# Side-chain replacements in a minibinder for a bacterial RidA family protein

The target is a bacterial RidA family protein: MTEYLNPGNLSYPRFGMNPGVATKDYVFCGGMALDLETLVRKPEADTIANETKIALEEIQGILETAGCTLWDVVKTTCYLADDSYRKEFWTAYTEVFGEGPYPARTTLVVGIAGDCRVEIDAVALRPKRQG

The starting binder is: GIEEAEFKSPELKAKAKKILDEFLKKNGVSPEDFKKAVRESKDLREAMKRIRALFKAKGVDDQKVDKPLHRLYRLAQEDGTAYFFAGILANILN

The predicted pose of the binder on its target:
Amino acid sequence: MTEYLNPGNLSYPRFGMNPGVATKDYVFCGGMALDLETLVRKPEADTIANETKIALEEIQGILETAGCTLWDVVKTTCYLADDSYRKEFWTAYTEVFGEGPYPARTTLVVGIAGDCRVEIDAVALRPKRQG
Amino acid sequence: GIEEAEFKSPELKAKAKKILDEFLKKNGVSPEDFKKAVRESKDLREAMKRIRALFKAKGVDDQKVDKPLHRLYRLAQEDGTAYFFAGILANILN
Repeated sequence: MTEYLNPGNLSYPRFGMNPGVATKDYVFCGGMALDLETLVRKPEADTIANETKIALEEIQGILETAGCTLWDVVKTTCYLADDSYRKEFWTAYTEVFGEGPYPARTTLVVGIAGDCRVEIDAVALRPKRQG
Repeated sequence: GIEEAEFKSPELKAKAKKILDEFLKKNGVSPEDFKKAVRESKDLREAMKRIRALFKAKGVDDQKVDKPLHRLYRLAQEDGTAYFFAGILANILN
């Protein structure tokens, strides 16, 4: 069964997307520090570290609506607007995930739509009902 | 609403309860406020938000709250009951 996840009922469908989609075994979602009404980066995302944390907090919130957490994430694809952001991004990312185990991760330097500098896609493996 | 659940292993339950009890005491959060926050929530998302808010009122940022919750989640994974994590949070302090 497929579930379309939009916690807070935000404006995502206006842009032809849901922030997350859950299948039987997996949740697919993404995050970025975008203000959906102004289409610019949230002011709280002042540093790369804070922008990274906000992106992951959005993913966390989406996962929680499906009964998952960041600790169920098995894969991330990370997009950075500039390679100079890499060290700060990876430090903040690692701090949020804690001691691990960590997802498989690919990091790309690429143009990002708008003025966000960080975007993250995630795939989580849903815990199985065993009782 | 959140369906109450319990660890299968008494040993893992005791370890999880100890972690949570110590964290609550350290930060001045009552077990009753924690239980209320979870029981009144309709799902894991709301429960996590309410828990974080309780600690934020005590000056504890979300990352410091998430650390012991991560440890509890790891114990639920070891126990094979991670599917029921929200229900475990509702029940662990009873």

All structures and changes in binding described here are predicted by computation, not measured.

## Round 1: R52M

What consequence does the binder replacement R52M have for binding? Essentially none is predicted, so the starting binder remains the parent sequence, the best design so far.

R52, in helix 3, forms a salt bridge with target E64, whereas methionine finds no lasting partner. Binder L69 gains packing against target W71, which may offset the loss.

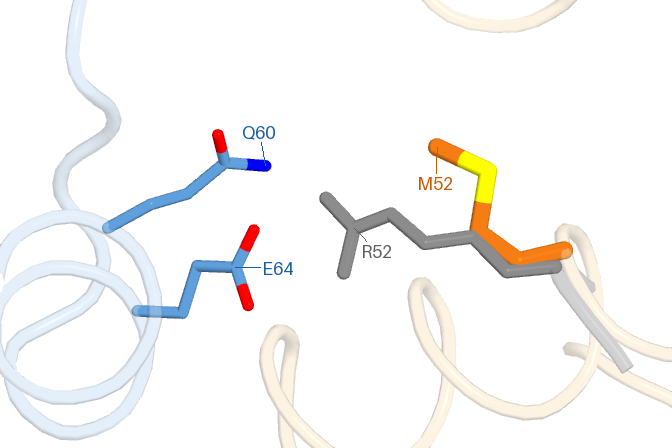
R52M near target Q60 and E64, with the old side chain gray, the new one orange and target residues blue. Throughout, dashed lines are the polar contacts of just the one model drawn; some don't hold up in repeat predictions, and the text doesn't count them.

## Round 2: F84D

Is the F84D variant worse at binding than the parent sequence? No, it is predicted to be better, and F84D is carried forward.

The binder's loop residue F84 rests against target R129, while aspartate makes no stable contact, so the contacts do not explain the gain. A negative charge may simply suit the neighbourhood of target K128 and R129.

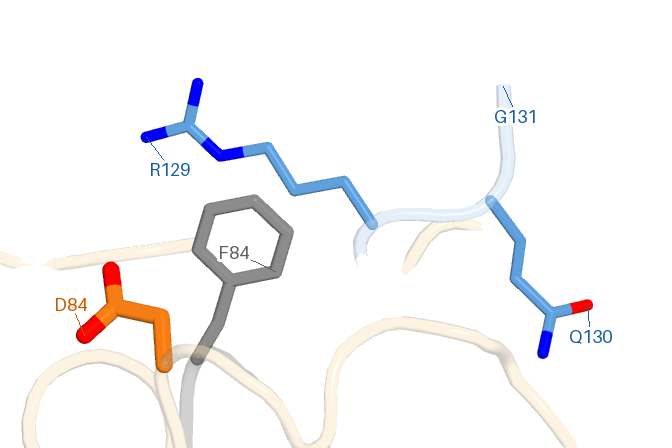
F84D beside target R129, Q130 and G131.

## Round 3: D43N

What verdict would you give D43N? Unfavourable: predicted binding drops sharply, and D43 stays.

This loop aspartate only grazes target T65, and asparagine holds no contact. Binder H70 gains packing on target E99, while binder R74 loses its hydrogen bond to the target's G100 backbone. These shifts hardly explain so large a drop; perhaps aspartate stabilises the start of helix 3.

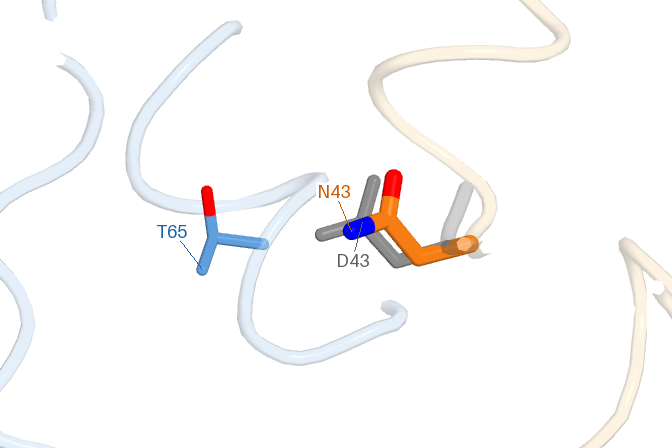
D43N beside target T65.

## Round 4: R45A and H70Q

Is the interaction likely to be reinforced by R45A together with H70Q? Yes, stronger binding is predicted, and both join the parent sequence.

In helix 3, alanine keeps arginine's packing on target E64 and T65 but loses target P7 and a backbone hydrogen bond with E64. In helix 4, glutamine still lies against target W71, trading histidine's hydrogen bond to that residue for bonds to the target backbone at F97 and E99. W71 also gains packing from binder L69 and a backbone hydrogen bond from binder R74. This round cannot divide the credit between the replacements.

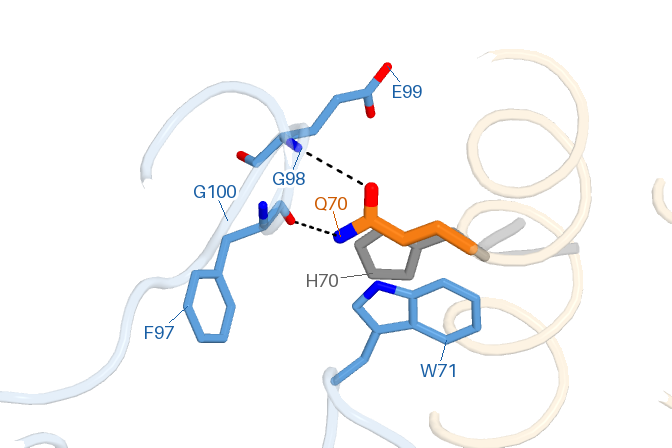
H70Q among target W71 and F97 to G100.

## Round 5: Q70H

Is binding lost with Q70H? Yes, predicted binding declines, so Q70 stays.

Histidine still touches target W71 but lacks the hydrogen bonds to the target's F97 and E99 backbone, and binder L69 loses its packing on W71. Because A45 remains, this reversal isolates a benefit of glutamine, whose flexible amide probably reaches the backbone more easily than a ring can.

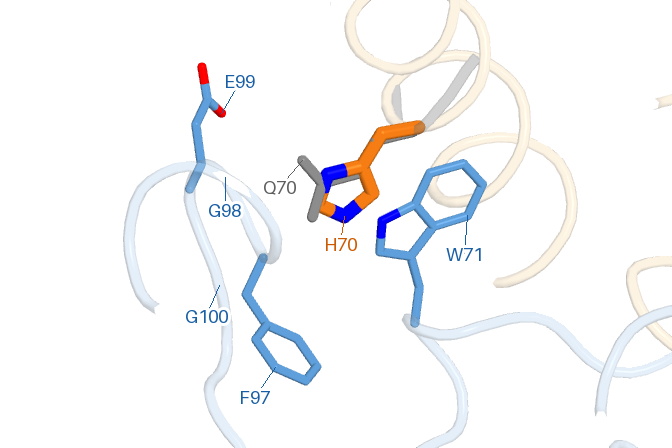
Q70H among target W71 and F97 to G100.

## Round 6: Q63L and Y83E

Does the variant with Q63L and Y83E bind more tightly than the parent sequence? No, it is modelled as binding far less tightly, and neither replacement is kept.

In helix 4, L63 settles against target E95 and V96, which glutamine only brushes. In the loop, E83 retains tyrosine's packing along target P127 to R129, with a salt bridge to R129 and a hydrogen bond to its backbone. These apparently useful contacts explain neither the loss nor which replacement causes it.

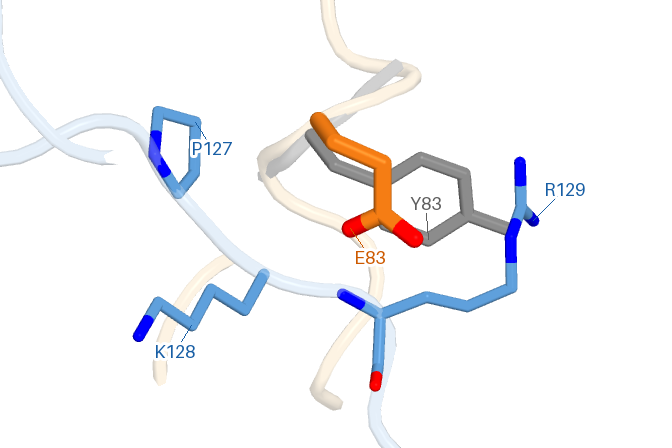
Y83E alongside target P127, K128 and R129.

## Round 7: L69I

What does L69I do to binding? Predicted binding is about the same, and L69 stays.

In helix 4, leucine packs against target W71, which isoleucine scarcely reaches. Binder R74 meanwhile swaps its hydrogen bond to the W71 backbone for packing on that residue, possibly compensating.

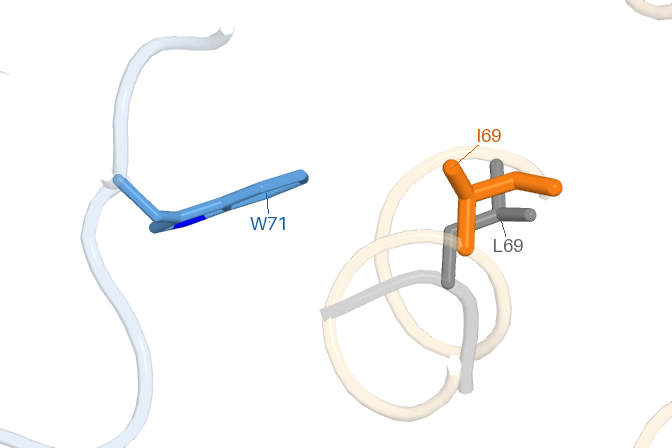
L69I next to target W71.

## Round 8: K8A

Is the K8A variant worse at binding than the parent sequence? No, they are predicted to be comparable, and K8 is retained.

The binder's loop lysine donates a hydrogen bond to the backbone of target Q130, while alanine has no persistent contact. That bond probably contributes little, as it involves a flexible side chain and the target's tail.

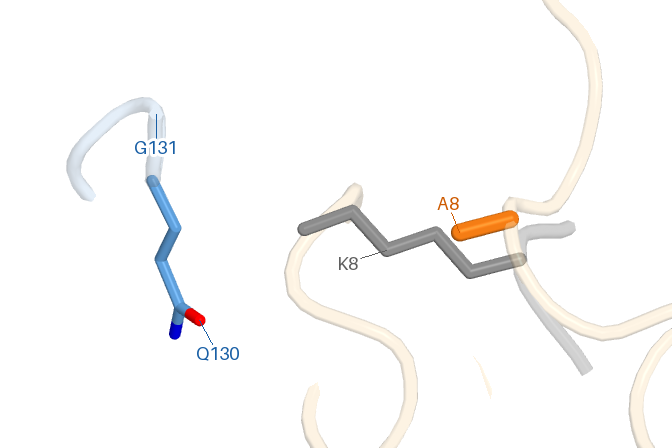
K8A near target Q130 and G131.

## Round 9: Y83E

What verdict would you give Y83E alone? Unfavourable: computed binding falls steeply, so Y83 stays.

Glutamate again lies along target P127 to R129 and forms a salt bridge with R129, while binder Q70 loses its hydrogen bond to the target's E99 backbone. Y83E is thus damaging without Q63L. Tyrosine's broad ring probably covers this stretch in a way that an exposed charge pair cannot replace.

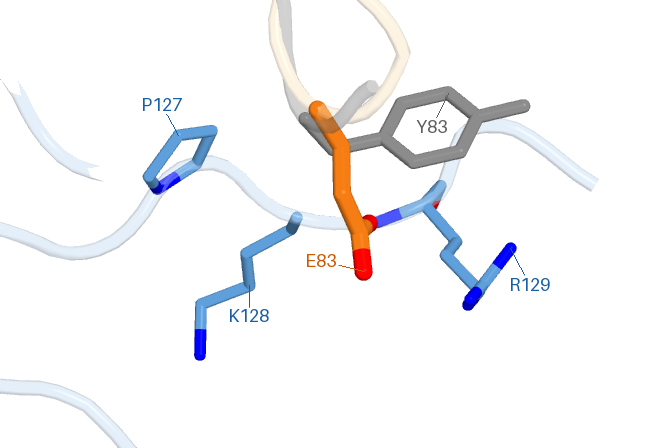
Y83E with target P127, K128 and R129.

## Round 10: L69R and Y73L

Are L69R and Y73L likely to reinforce the interaction? No, they are predicted to undermine it severely, and both are dropped.

In the parent sequence, both helix 4 residues press against target W71. Binder Y73 also contacts target T69 and hydrogen-bonds to target D72. The variant cannot be placed reliably on the target, so its contacts are unknown. The added charge, the missing tyrosine or both could be responsible.

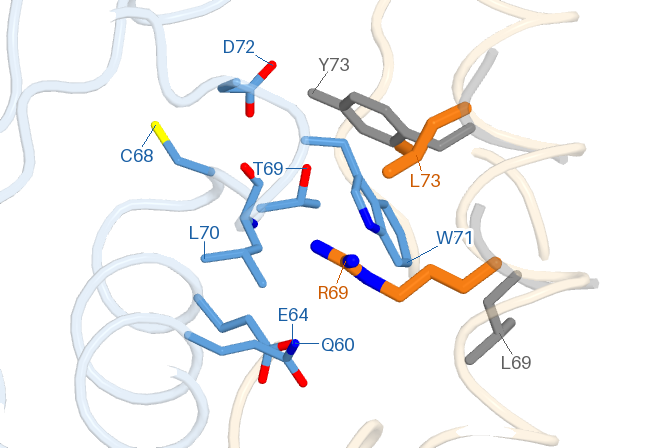
Y73L and L69R, with the variant laid onto the earlier design's pose, near target residues including T69, W71 and D72.

## Round 11: D66N

Is binding lost with D66N? No, a large gain is predicted, and N66 enters the parent sequence.

This helix 4 position keeps its packing on target W71 and adds a hydrogen bond to target Q60. Binder R52 gains packing on Q60, as does binder Q70 on target E99. Asparagine resembles aspartate in size but is neutral and can donate hydrogen bonds, which plausibly suits a site beside a tryptophan on an acidic surface.

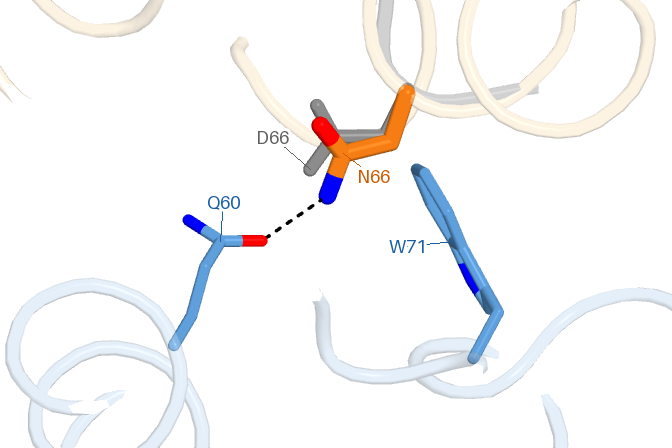
D66N with target Q60 and W71.

## Round 12: N66L and Y83Q

Do N66L and Y83Q together give tighter binding than the parent sequence? No, much weaker binding is expected, and neither is adopted.

L66 still meets target W71 but cannot hydrogen-bond to target Q60. Q83 still follows target P127 to R129 but lacks tyrosine's hydrogen bond to R129. Binder R52 also loses its hold on target Q60 and E64, although binder L44 gains packing on E64. Either replacement could account for the decline.

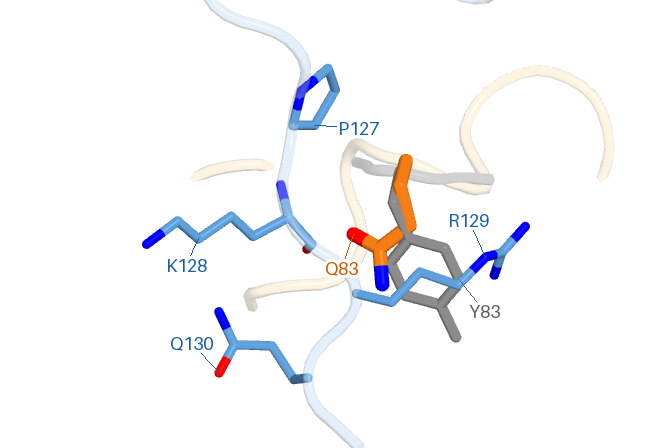
Y83Q alongside target P127 to Q130.

## Round 13: K8S

What consequence does K8S have for binding? Little or none is computed, and the parent sequence stands.

Serine, like alanine, gives up the loop's hydrogen bond to the backbone of target Q130 and makes no steady contact. The agreement between the two replacements suggests that this bond is dispensable.

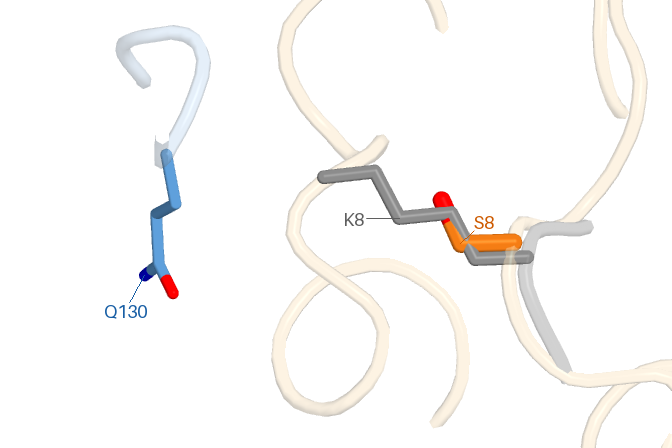
K8S near target Q130.

## Round 14: Q70F

Is the Q70F variant worse at binding than the parent sequence? Yes, it is predicted to be far worse, and Q70 remains.

Phenylalanine packs against target L70 and W71, but its ring cannot make glutamine's hydrogen bonds to the target's F97 and E99 backbone. Binder N66 and L69 lose their packing on W71, and binder R52 its packing on target Q60. The bulky ring may push its neighbours out of place.

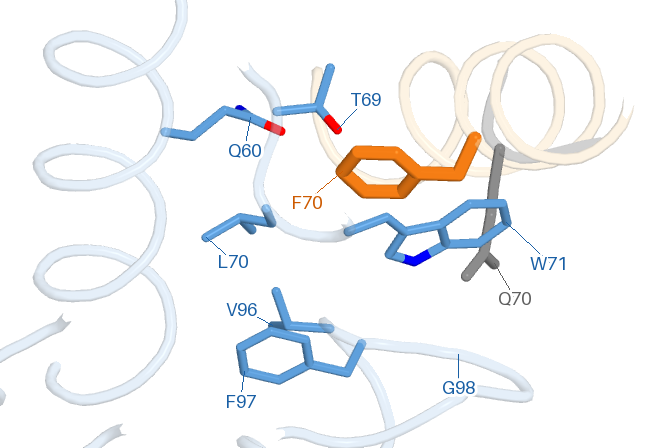
Q70F among target residues including L70, W71 and F97.

## Round 15: M48E

How would you judge M48E? Unfavourably: modelled binding goes far down, so M48 is kept.

In helix 3, methionine lies against target E64, and glutamate puts a second negative charge there. Repulsion is the likely cause, and it appears to unsettle the helix's other contacts. Binder A45 loses its backbone hydrogen bond with E64 and its packing on target T65, and binder R52 loses its hydrogen bond to target Q60.

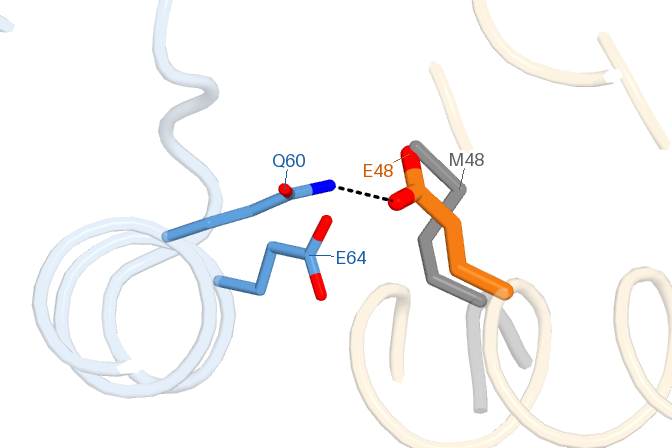
M48E near target Q60 and E64.

## Round 16: N66F

Is the interaction likely to be reinforced by N66F? No, it is predicted to be greatly weakened, and N66 stays.

Phenylalanine loses the hydrogen bond to target Q60 and only skims target W71. Binder R52 lets go of target Q60 and E64, and new packing by binder L44 on E64 and binder Q63 on target E95 does not make up the difference. The site seems to need a small, neutral, polar side chain.

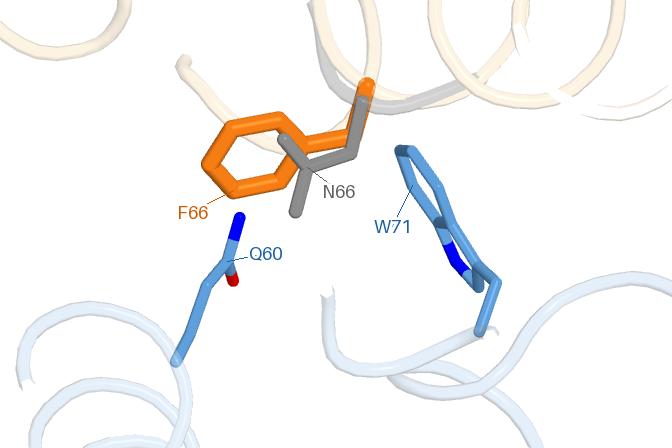
N66F with target Q60 and W71.

## Round 17: M48Q and R52V

Is binding lost with M48Q and R52V? Yes, predicted binding declines heavily, and both are set aside.

Q48 gives up methionine's packing on target E64 and merely brushes target W71, while V52 loses arginine's bonds to target Q60 and E64. Binder L44 and A45 shed contacts too, and binder K67 and R71 form salt bridges with target E99, suggesting a shifted pose. R52M is tolerated in round 1, but in a different parent sequence, so M48Q cannot be singled out.

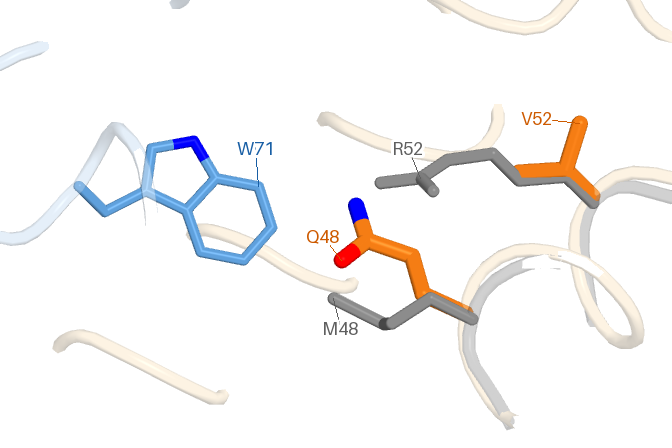
R52V and M48Q near target W71, with the old binder laid onto the new pose.

## The best design and what the target wants

The best design comes from round 11. It carries R45A, D66N, H70Q and F84D, has a confidently modelled interface, and is predicted to bind far better than the starting binder.

Its sequence is: GIEEAEFKSPELKAKAKKILDEFLKKNGVSPEDFKKAVRESKDLAEAMKRIRALFKAKGVDDQKVNKPLQRLYRLAQEDGTAYDFAGILANILN

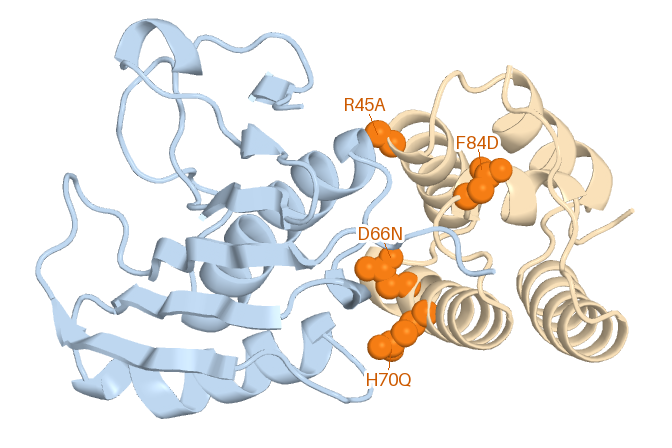
The whole final complex, with the target pale blue, the binder pale orange and side chains that differ from the start as orange spheres.

Around target W71, the predictions favour neutral amides on binder helix 4: N66 to hydrogen-bond with target Q60, and Q70 to reach the target backbone at F97 and E99. Binder L69 and Y73 complete this patch. Isoleucine is tolerated at 69, whereas L69R with Y73L is strongly disfavoured.

On helix 3, the predictions favour uncharged M48 against target E64. Small A45 and positively charged R52 also contact E64, though neither has a benefit shown in isolation. In the binder's loops, the preference is for tyrosine at 83, along target P127 to R129, and aspartate at 43 and 84. Position 8 seems to matter little.

The predictions argue against negative charge at binder positions 48, 66 and 83, and against phenylalanine in place of the amides at 66 and 70.